A lone arginine sits on a short helix at the edge of this binding site, a few residues along from a tyrosine and a glycine. It belongs to the target, the molybdopterin synthase sulfur carrier subunit from an unclassified alphaproteobacterium.

Target sequence: MNITIQFYGAFRKLGSSQRITCESPSSIAQIKSVLSSILGEGHKALIKDSVMANDTDILPNDYILMKDCTLSILPPVCGG

The starting design, a 78-residue minibinder: NKSLREMMEEYFKENGPSIKTQLEFVSQMEDRFDEMSRARLEELKREAEEIIADKKASKALKQNAKLFLGVVESALAQ

Co-folded model of the target and the binder:
């Protein structure tokens, strides 16, 4: 399963997007784990707390992906 | 000057309130951050926080404000 992740906010310093390959099915949490391995351990906290979305929904960490798609990753909201 | 809420509402009126539209709005605003003063960015941050706290604001408007808050806070941290 091929996933394209588009970067927003603080993620833009790391590129415009990242393509990953993973097993089908995979959770958003598993996608974040793969992304952390690619981008490096220094970004693990940013990725862990990030917001992940598709065109229709904000996706929780336990959301299951079944097929190729495009996602967007955004920085977490700091406590206000 | 238009407020953040007015800009979002106008954008939604033309394009609908979908997550795709919210991401497009955030991206377009983020592309313009380099042209904005720090004071303007702080004002936009405060406006996003006000939308999020507003019990009368629509779910789509609050959600877009949360996405926007994340990117504007990243810009202010630089």
């Amino acid at each position: 399963m091929n996933i394209t992740i588009q970067f927003y906010g603080a993620f833009r310093k790391l590129g415009s997007s990242q393509r990953i390959t993973c097993e089908s099915p995979s959770s958003i949490a598993q996608i974040k784990s793969v992304l952390s391995s690619i981008l490096g351990e220094g970004h693990k906290a940013l990725i862990k707390d990030s917001v992940m979305a598709n065109d229709t929904d904000i996706l929780p960490n336990d959301y299951i992906l079944m097929k190729d798609c495009t996602l967007s990753i955004l920085p977490p909201v700091c406590g206000g | 000057n238009k407020s953040l809420r007015e800009m979002m509402e106008e954008y939604f009126k033309e394009n609908g309130p979908s997550i795709k539209t919210q991401l497009e709005f955030v991206s377009q605003m983020e592309d313009r951050f380099d042209e904005m003063s720090r004071a303007r960015l702080e004002e936009l941050k405060r406006e996003a926080e006000e939308i999020i706290a507003d019990k009368k604001a629509s779910k789509a408007l609050k959600q877009n404000a949360k996405l926007f808050l994340g990117v504007v806070e990243s810009a202010l941290a630089q």

Every gain, loss and tie below is a computed estimate rather than a measurement, as is every structure.

The binder's helix 2 runs from the target's Asp55–Ile58 loop, past Leu74 and Tyr8, to that arginine, Arg12. Its helix 4 meets target Tyr8–Ala10, Leu74, Val77 and Cys78. Each round makes one or more swaps in the incumbent, the best binder so far.

What happens when I19K, L23F and V71T arrive together?

Prediction: The trio is expected to hurt badly. In the incumbent, binder Ile19 rests on the target's Asp55–Ile58 loop, Leu23 on target Tyr8, Ser72 and Leu74, and Val71 on target Tyr8 and Gly9. The variant cannot be placed reliably, so added charge, bulk or polarity could each be responsible.

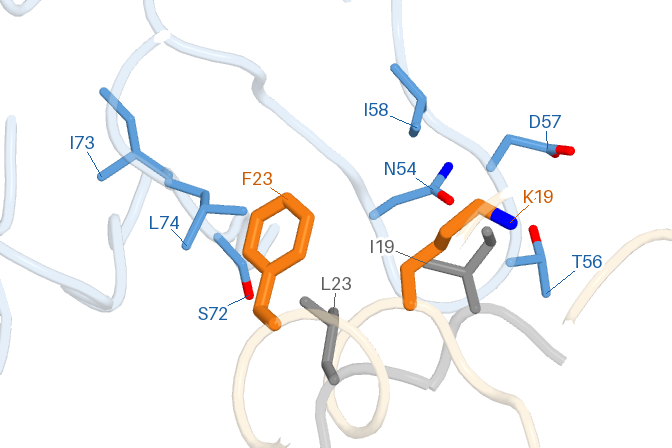
I19K and L23F near target Thr56, Ile58, Ser72 and Leu74, with old side chains gray, new ones orange and target residues blue. The close-ups each come from a single predicted structure, whose polar contacts are dashed; the description keeps to bonds found in a majority of the models.

How does E30Y fare in helix 2?

Prediction: It is predicted to destabilize the complex severely. Binder Glu30 makes a salt bridge with target Arg12 and a hydrogen bond to the Gly9 backbone, whereas tyrosine merely leans on target Gly9 and Ala10. The binder also shifts: its Val26 reaches target Leu74, but its Lys20 leaves target Asp55 and its Leu23 leaves target Ser72.

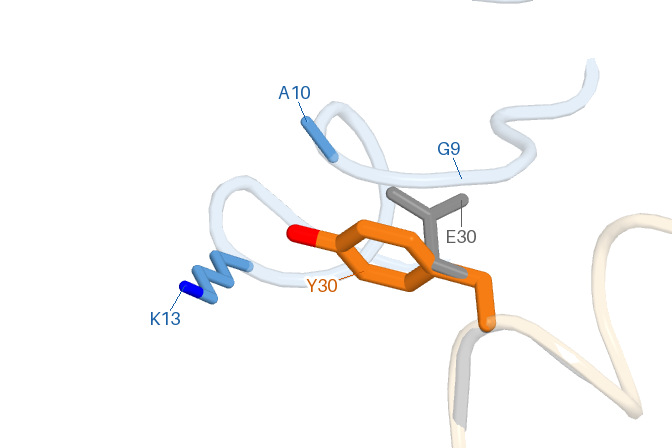
E30Y beside target Gly9, Ala10 and Lys13, with the old binder laid onto the new pose.

What does V71Y do in helix 4?

Prediction: This swap is predicted to be very damaging. The binder's compact Val71 sits against target Tyr8 and Gly9, and with tyrosine no dependable arrangement emerges. The ring probably lacks room so close to the target's backbone.

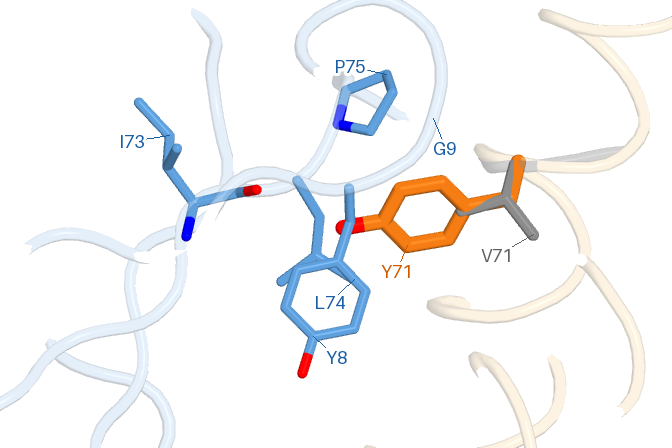
V71Y laid onto the earlier design's pose, near target Tyr8, Gly9, Leu74 and Pro75.

What about I19M, V71A and E73P?

Prediction: Together they are expected to hurt a great deal. The variant's position is uncertain, and any of the swaps could contribute. Methionine changes the shape facing the target's Asp55–Ile58 loop, and alanine offers target Tyr8 less surface. Proline may distort helix 4 where binder Glu73 hydrogen-bonds to the backbone of target Cys78.

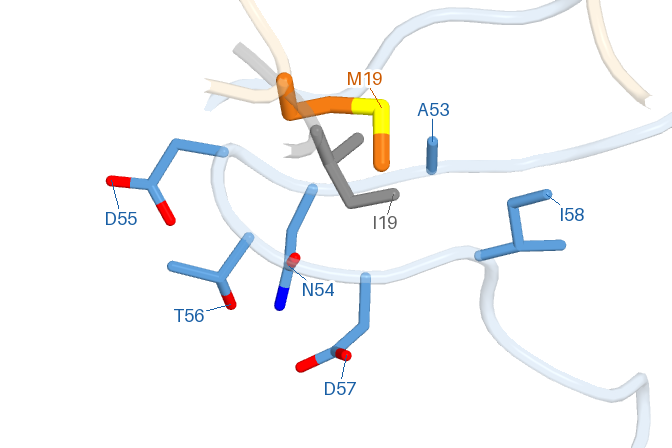
I19M beside target residues Ala53 through Ile58.

Does S27E change the picture?

Prediction: The swap is predicted to be tolerated, with no real gain, so the starting design stays. Binder Ser27 hydrogen-bonds to target Arg12, while glutamate only grazes Arg12 and Tyr8. Opposite charges make no salt bridge here, though a loose attraction may offset the lost bond.

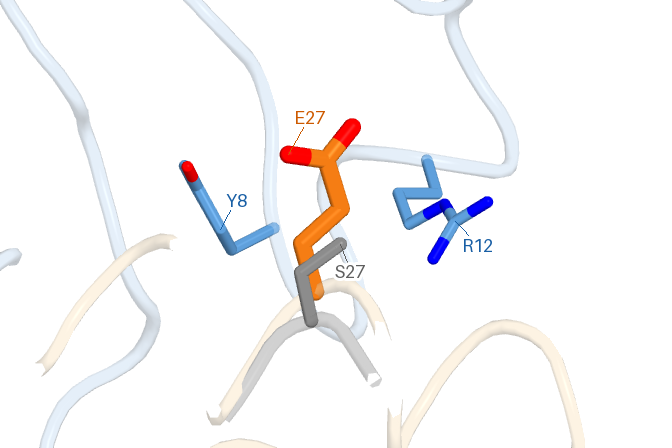
S27E with target Tyr8 and Arg12.

Where does I19D lead?

Prediction: It is predicted to destabilize the complex sharply. Binder Ile19 lies on a target loop containing Asp55 and Asp57, and the aspartate variant finds no convincing fit. The likely trouble is lost nonpolar surface combined with repulsion between negative charges.

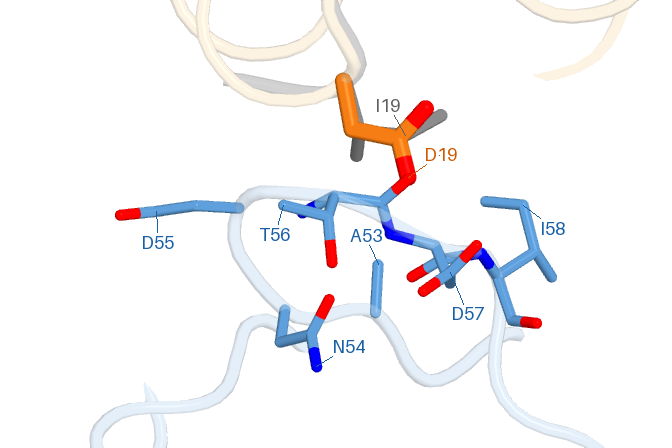
I19D laid onto the earlier design's pose, beside target Ala53 through Ile58.

How do K20Y, E30L and E49D work as a set?

Prediction: The set is predicted to be highly damaging. Binder Lys20 lies against target Asp55, while binder Glu49, in helix 3, has no lasting target contact. Leucine cannot reproduce binder Glu30's salt bridge to target Arg12. That is a plausible cause, but the swaps are not separated and the new geometry is unreliable.

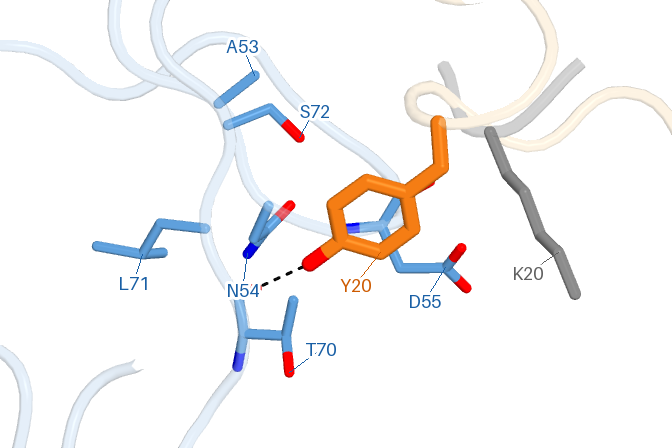
K20Y near target Asn54, Asp55 and Ser72.

What comes of S27R?

Prediction: It is predicted to stabilize the complex greatly, and it becomes the incumbent. Where serine bonded to target Arg12, binder Arg27 hydrogen-bonds to the backbone of target Phe7 and lies along Tyr8. This brings a positive charge close to target Arg12, but the new contacts apparently outweigh the repulsion.

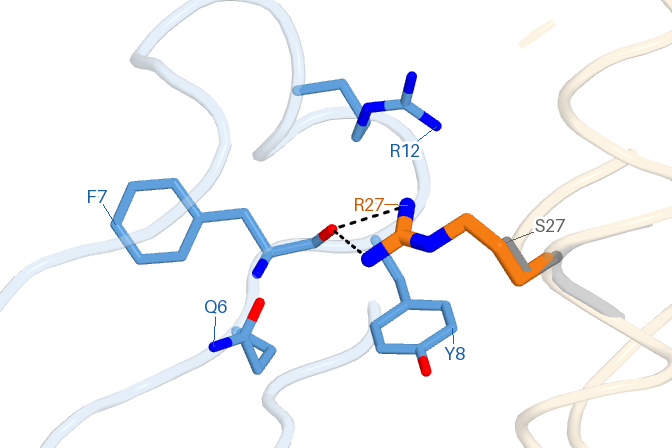
S27R among target Gln6, Phe7, Tyr8 and Arg12.

With Arg27 in the binder, what does E30M do?

Prediction: Methionine is expected to hurt. It touches target Tyr8 and Arg12 but gives up glutamate's salt bridge and its hydrogen bond to target Gly9. Binder Arg27 also loses its bond to target Phe7, which suggests that Glu30 helps position it, perhaps by balancing the neighboring positive charges.

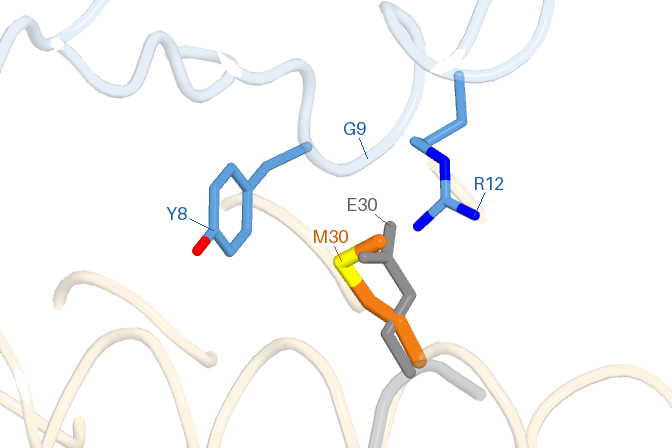
E30M with target Tyr8, Gly9 and Arg12.

How does R27K compare?

Prediction: This swap is predicted to destabilize the complex. Binder Lys27 is still near the positive charge of target Arg12, but without the bond to target Phe7 or the contact with Tyr8. Arginine's advantage therefore seems to come from its reach and its flat, hydrogen-bonding tip more than from its charge.

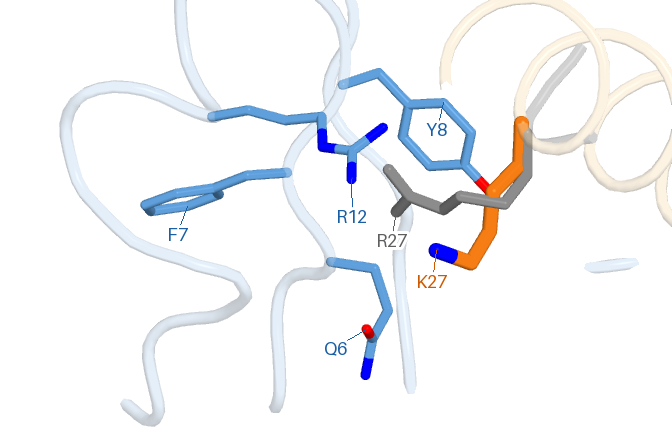
R27K near target Gln6, Phe7, Tyr8 and Arg12.

What follows from N64L, V72L and E73Q, all in helix 4?

Prediction: The combination is predicted to be advantageous, and all three swaps carry forward. Binder Gln73 keeps the hydrogen bond to the backbone of target Cys78 and also nestles against that residue, as glutamate did in the starting design. Binder positions 64 and 72 make no persistent target contact before or after. Leucine favors helices more than asparagine or valine does and may steady the fold, but no swap can be credited alone.

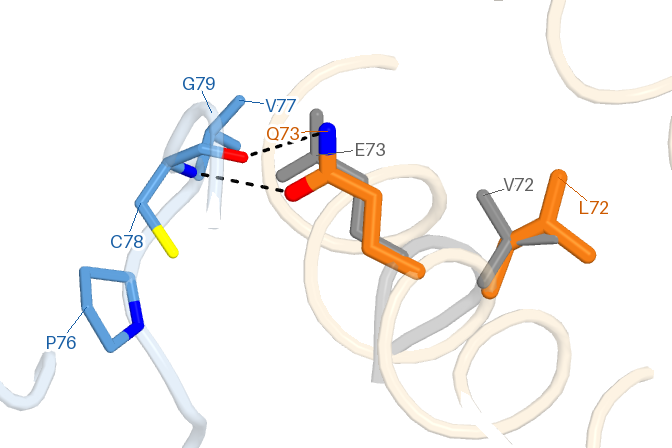
E73Q and V72L with target Pro76, Val77, Cys78 and Gly79.

How does the new incumbent respond to K20R, L23M and R27N?

Prediction: These swaps are expected to hurt severely. No trustworthy placement emerges to explain why. Asparagine is probably too short to copy binder Arg27's bond to target Phe7, though the changes facing target Asp55 and Leu74 may also matter.

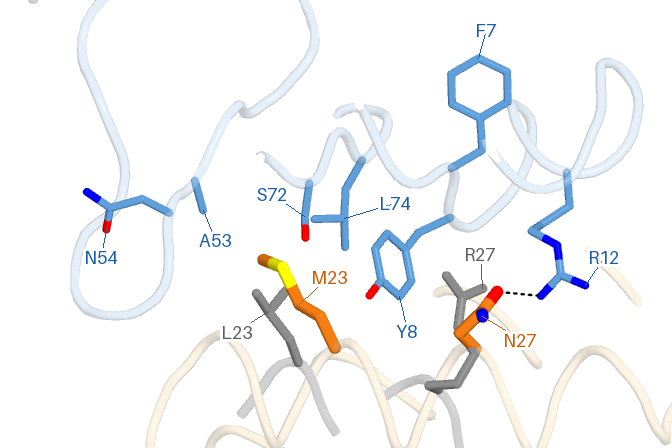
L23M and R27N near target Phe7, Tyr8, Arg12, Ser72 and Leu74.

And to K20N, R27N and D31Q?

Prediction: This round is predicted to be very damaging. It replaces the binder's lysine beside target Asp55, its arginine along target Tyr8 and its aspartate in a salt bridge with target Arg12. A neutral amide cannot keep that charge pair, but the variant's fit is unresolved. R27N is shared with the previous round, making it a suspect without isolating it.

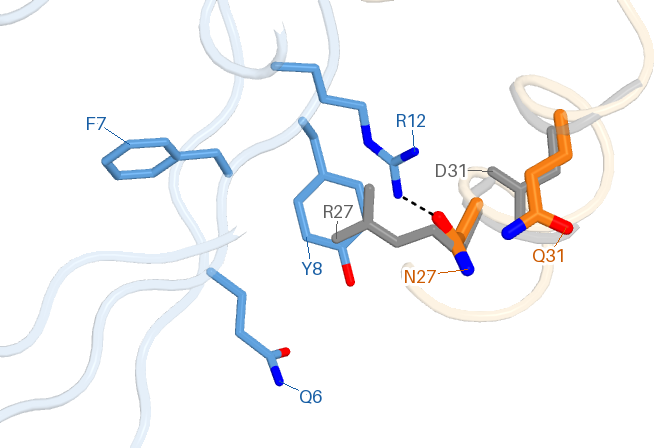
R27N and D31Q with target Gln6, Phe7, Tyr8 and Arg12.

What do K66V, L67F and S74W bring to helix 4?

Prediction: They are predicted to destabilize the complex strongly. Binder position 66 still just brushes target Val77, and Phe67 meets target Ile58 and Leu74 as leucine did. Binder Trp74 reaches target Lys13 but forfeits serine's hydrogen bond to the backbone of target Ala10. Meanwhile, binder Ile19 loses target Ile58 and binder Leu23 loses target Ser72, so the larger rings may be nudging helix 2 out of place.

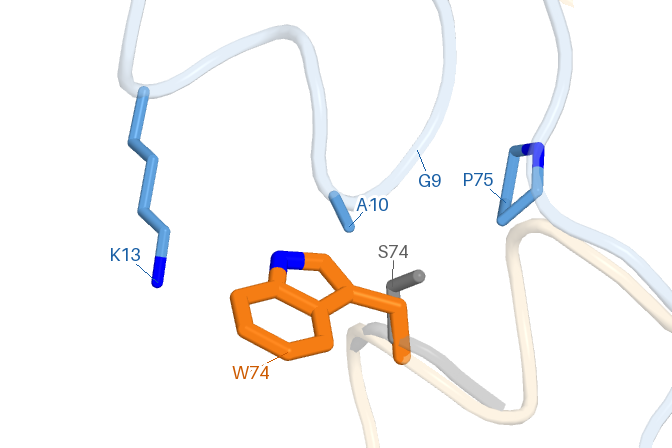
S74W beside target Gly9, Ala10, Lys13 and Pro75.

What is the effect of Q22M?

Prediction: It is predicted to be tolerated, making little difference, and is not kept. Neither glutamine nor methionine at this helix 2 position engages the target consistently, which probably explains the tie.

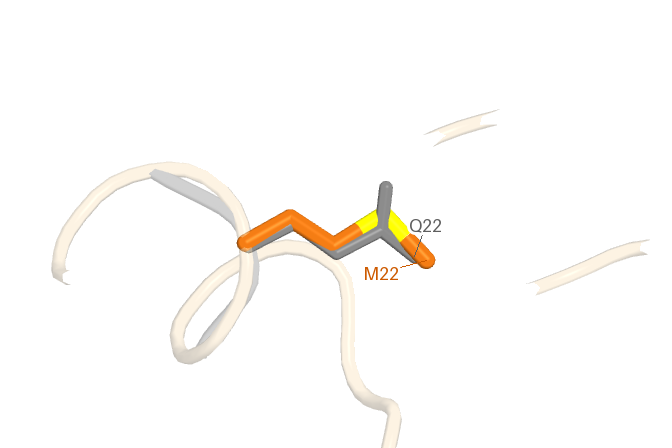
Q22M, with no target residue close enough to be drawn.

How do I19Q, R27F and S74F fare together?

Prediction: The three are expected to hurt greatly. Glutamine puts a polar group where binder Ile19 rests on the target's Asp55–Ile58 loop. Phenylalanine side chains cannot hydrogen-bond to target Phe7 and Ala10 as binder Arg27 and Ser74 do. With no reliable model of the bound variant, these remain possible causes.

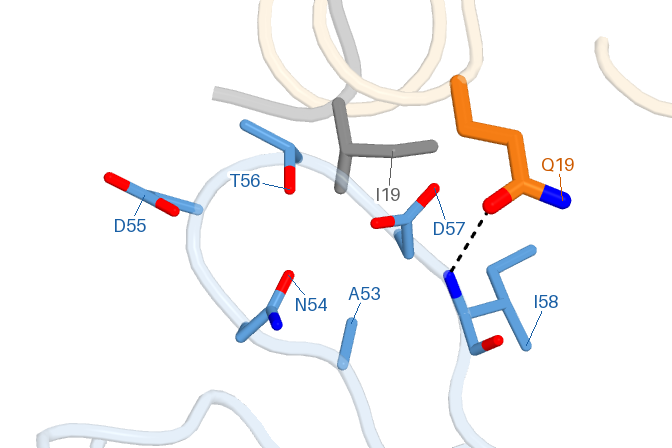
I19Q beside target Ala53 through Ile58.

The best design overall carries S27R, N64L, V72L and E73Q. It is predicted to form a far more stable complex than the starting design, and its interface is modelled with confidence.

Final sequence: NKSLREMMEEYFKENGPSIKTQLEFVRQMEDRFDEMSRARLEELKREAEEIIADKKASKALKQLAKLFLGVLQSALAQ

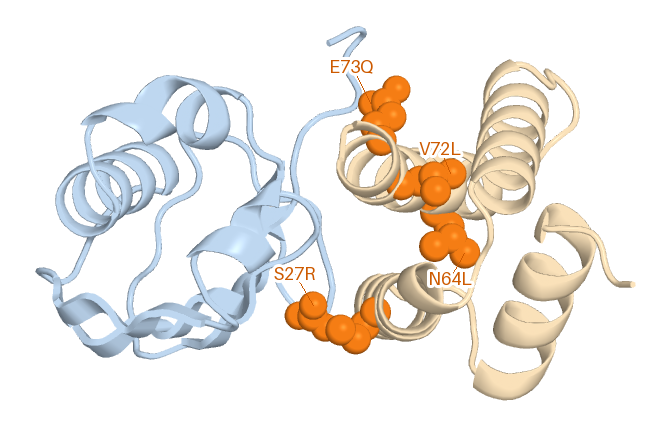
The whole final complex, with the target pale blue, the binder pale orange and the side chains that differ from the start as orange spheres.

So what does this target want? Around its Phe7–Arg12 stretch, the predictions favor a cluster of charged binder residues. Arginine at 27 reaches the target's Phe7 backbone and lies along Tyr8, which serine, glutamate and lysine do not match. Glutamate at 30 links to target Gly9 and Arg12. Aspartate at 31 also pairs with Arg12, though its contribution is never tested alone.

Elsewhere, the favored design keeps aliphatic side chains: binder Ile19 on the target's acidic loop, and binder Leu23, Leu67 and Val71 around target Tyr8 and Leu74. It also hydrogen-bonds to exposed target backbone, with binder Lys20 meeting Asp55 through its own main chain, Gln73 meeting Cys78 and Ser74 meeting Ala10.

The predictions argue most directly against aspartate at binder position 19, tyrosine at 71, and trading Glu30 for an uncharged side chain such as tyrosine or methionine. Aromatic rings at binder positions 23, 67 and 74 also look risky, although that evidence comes only from combined swaps.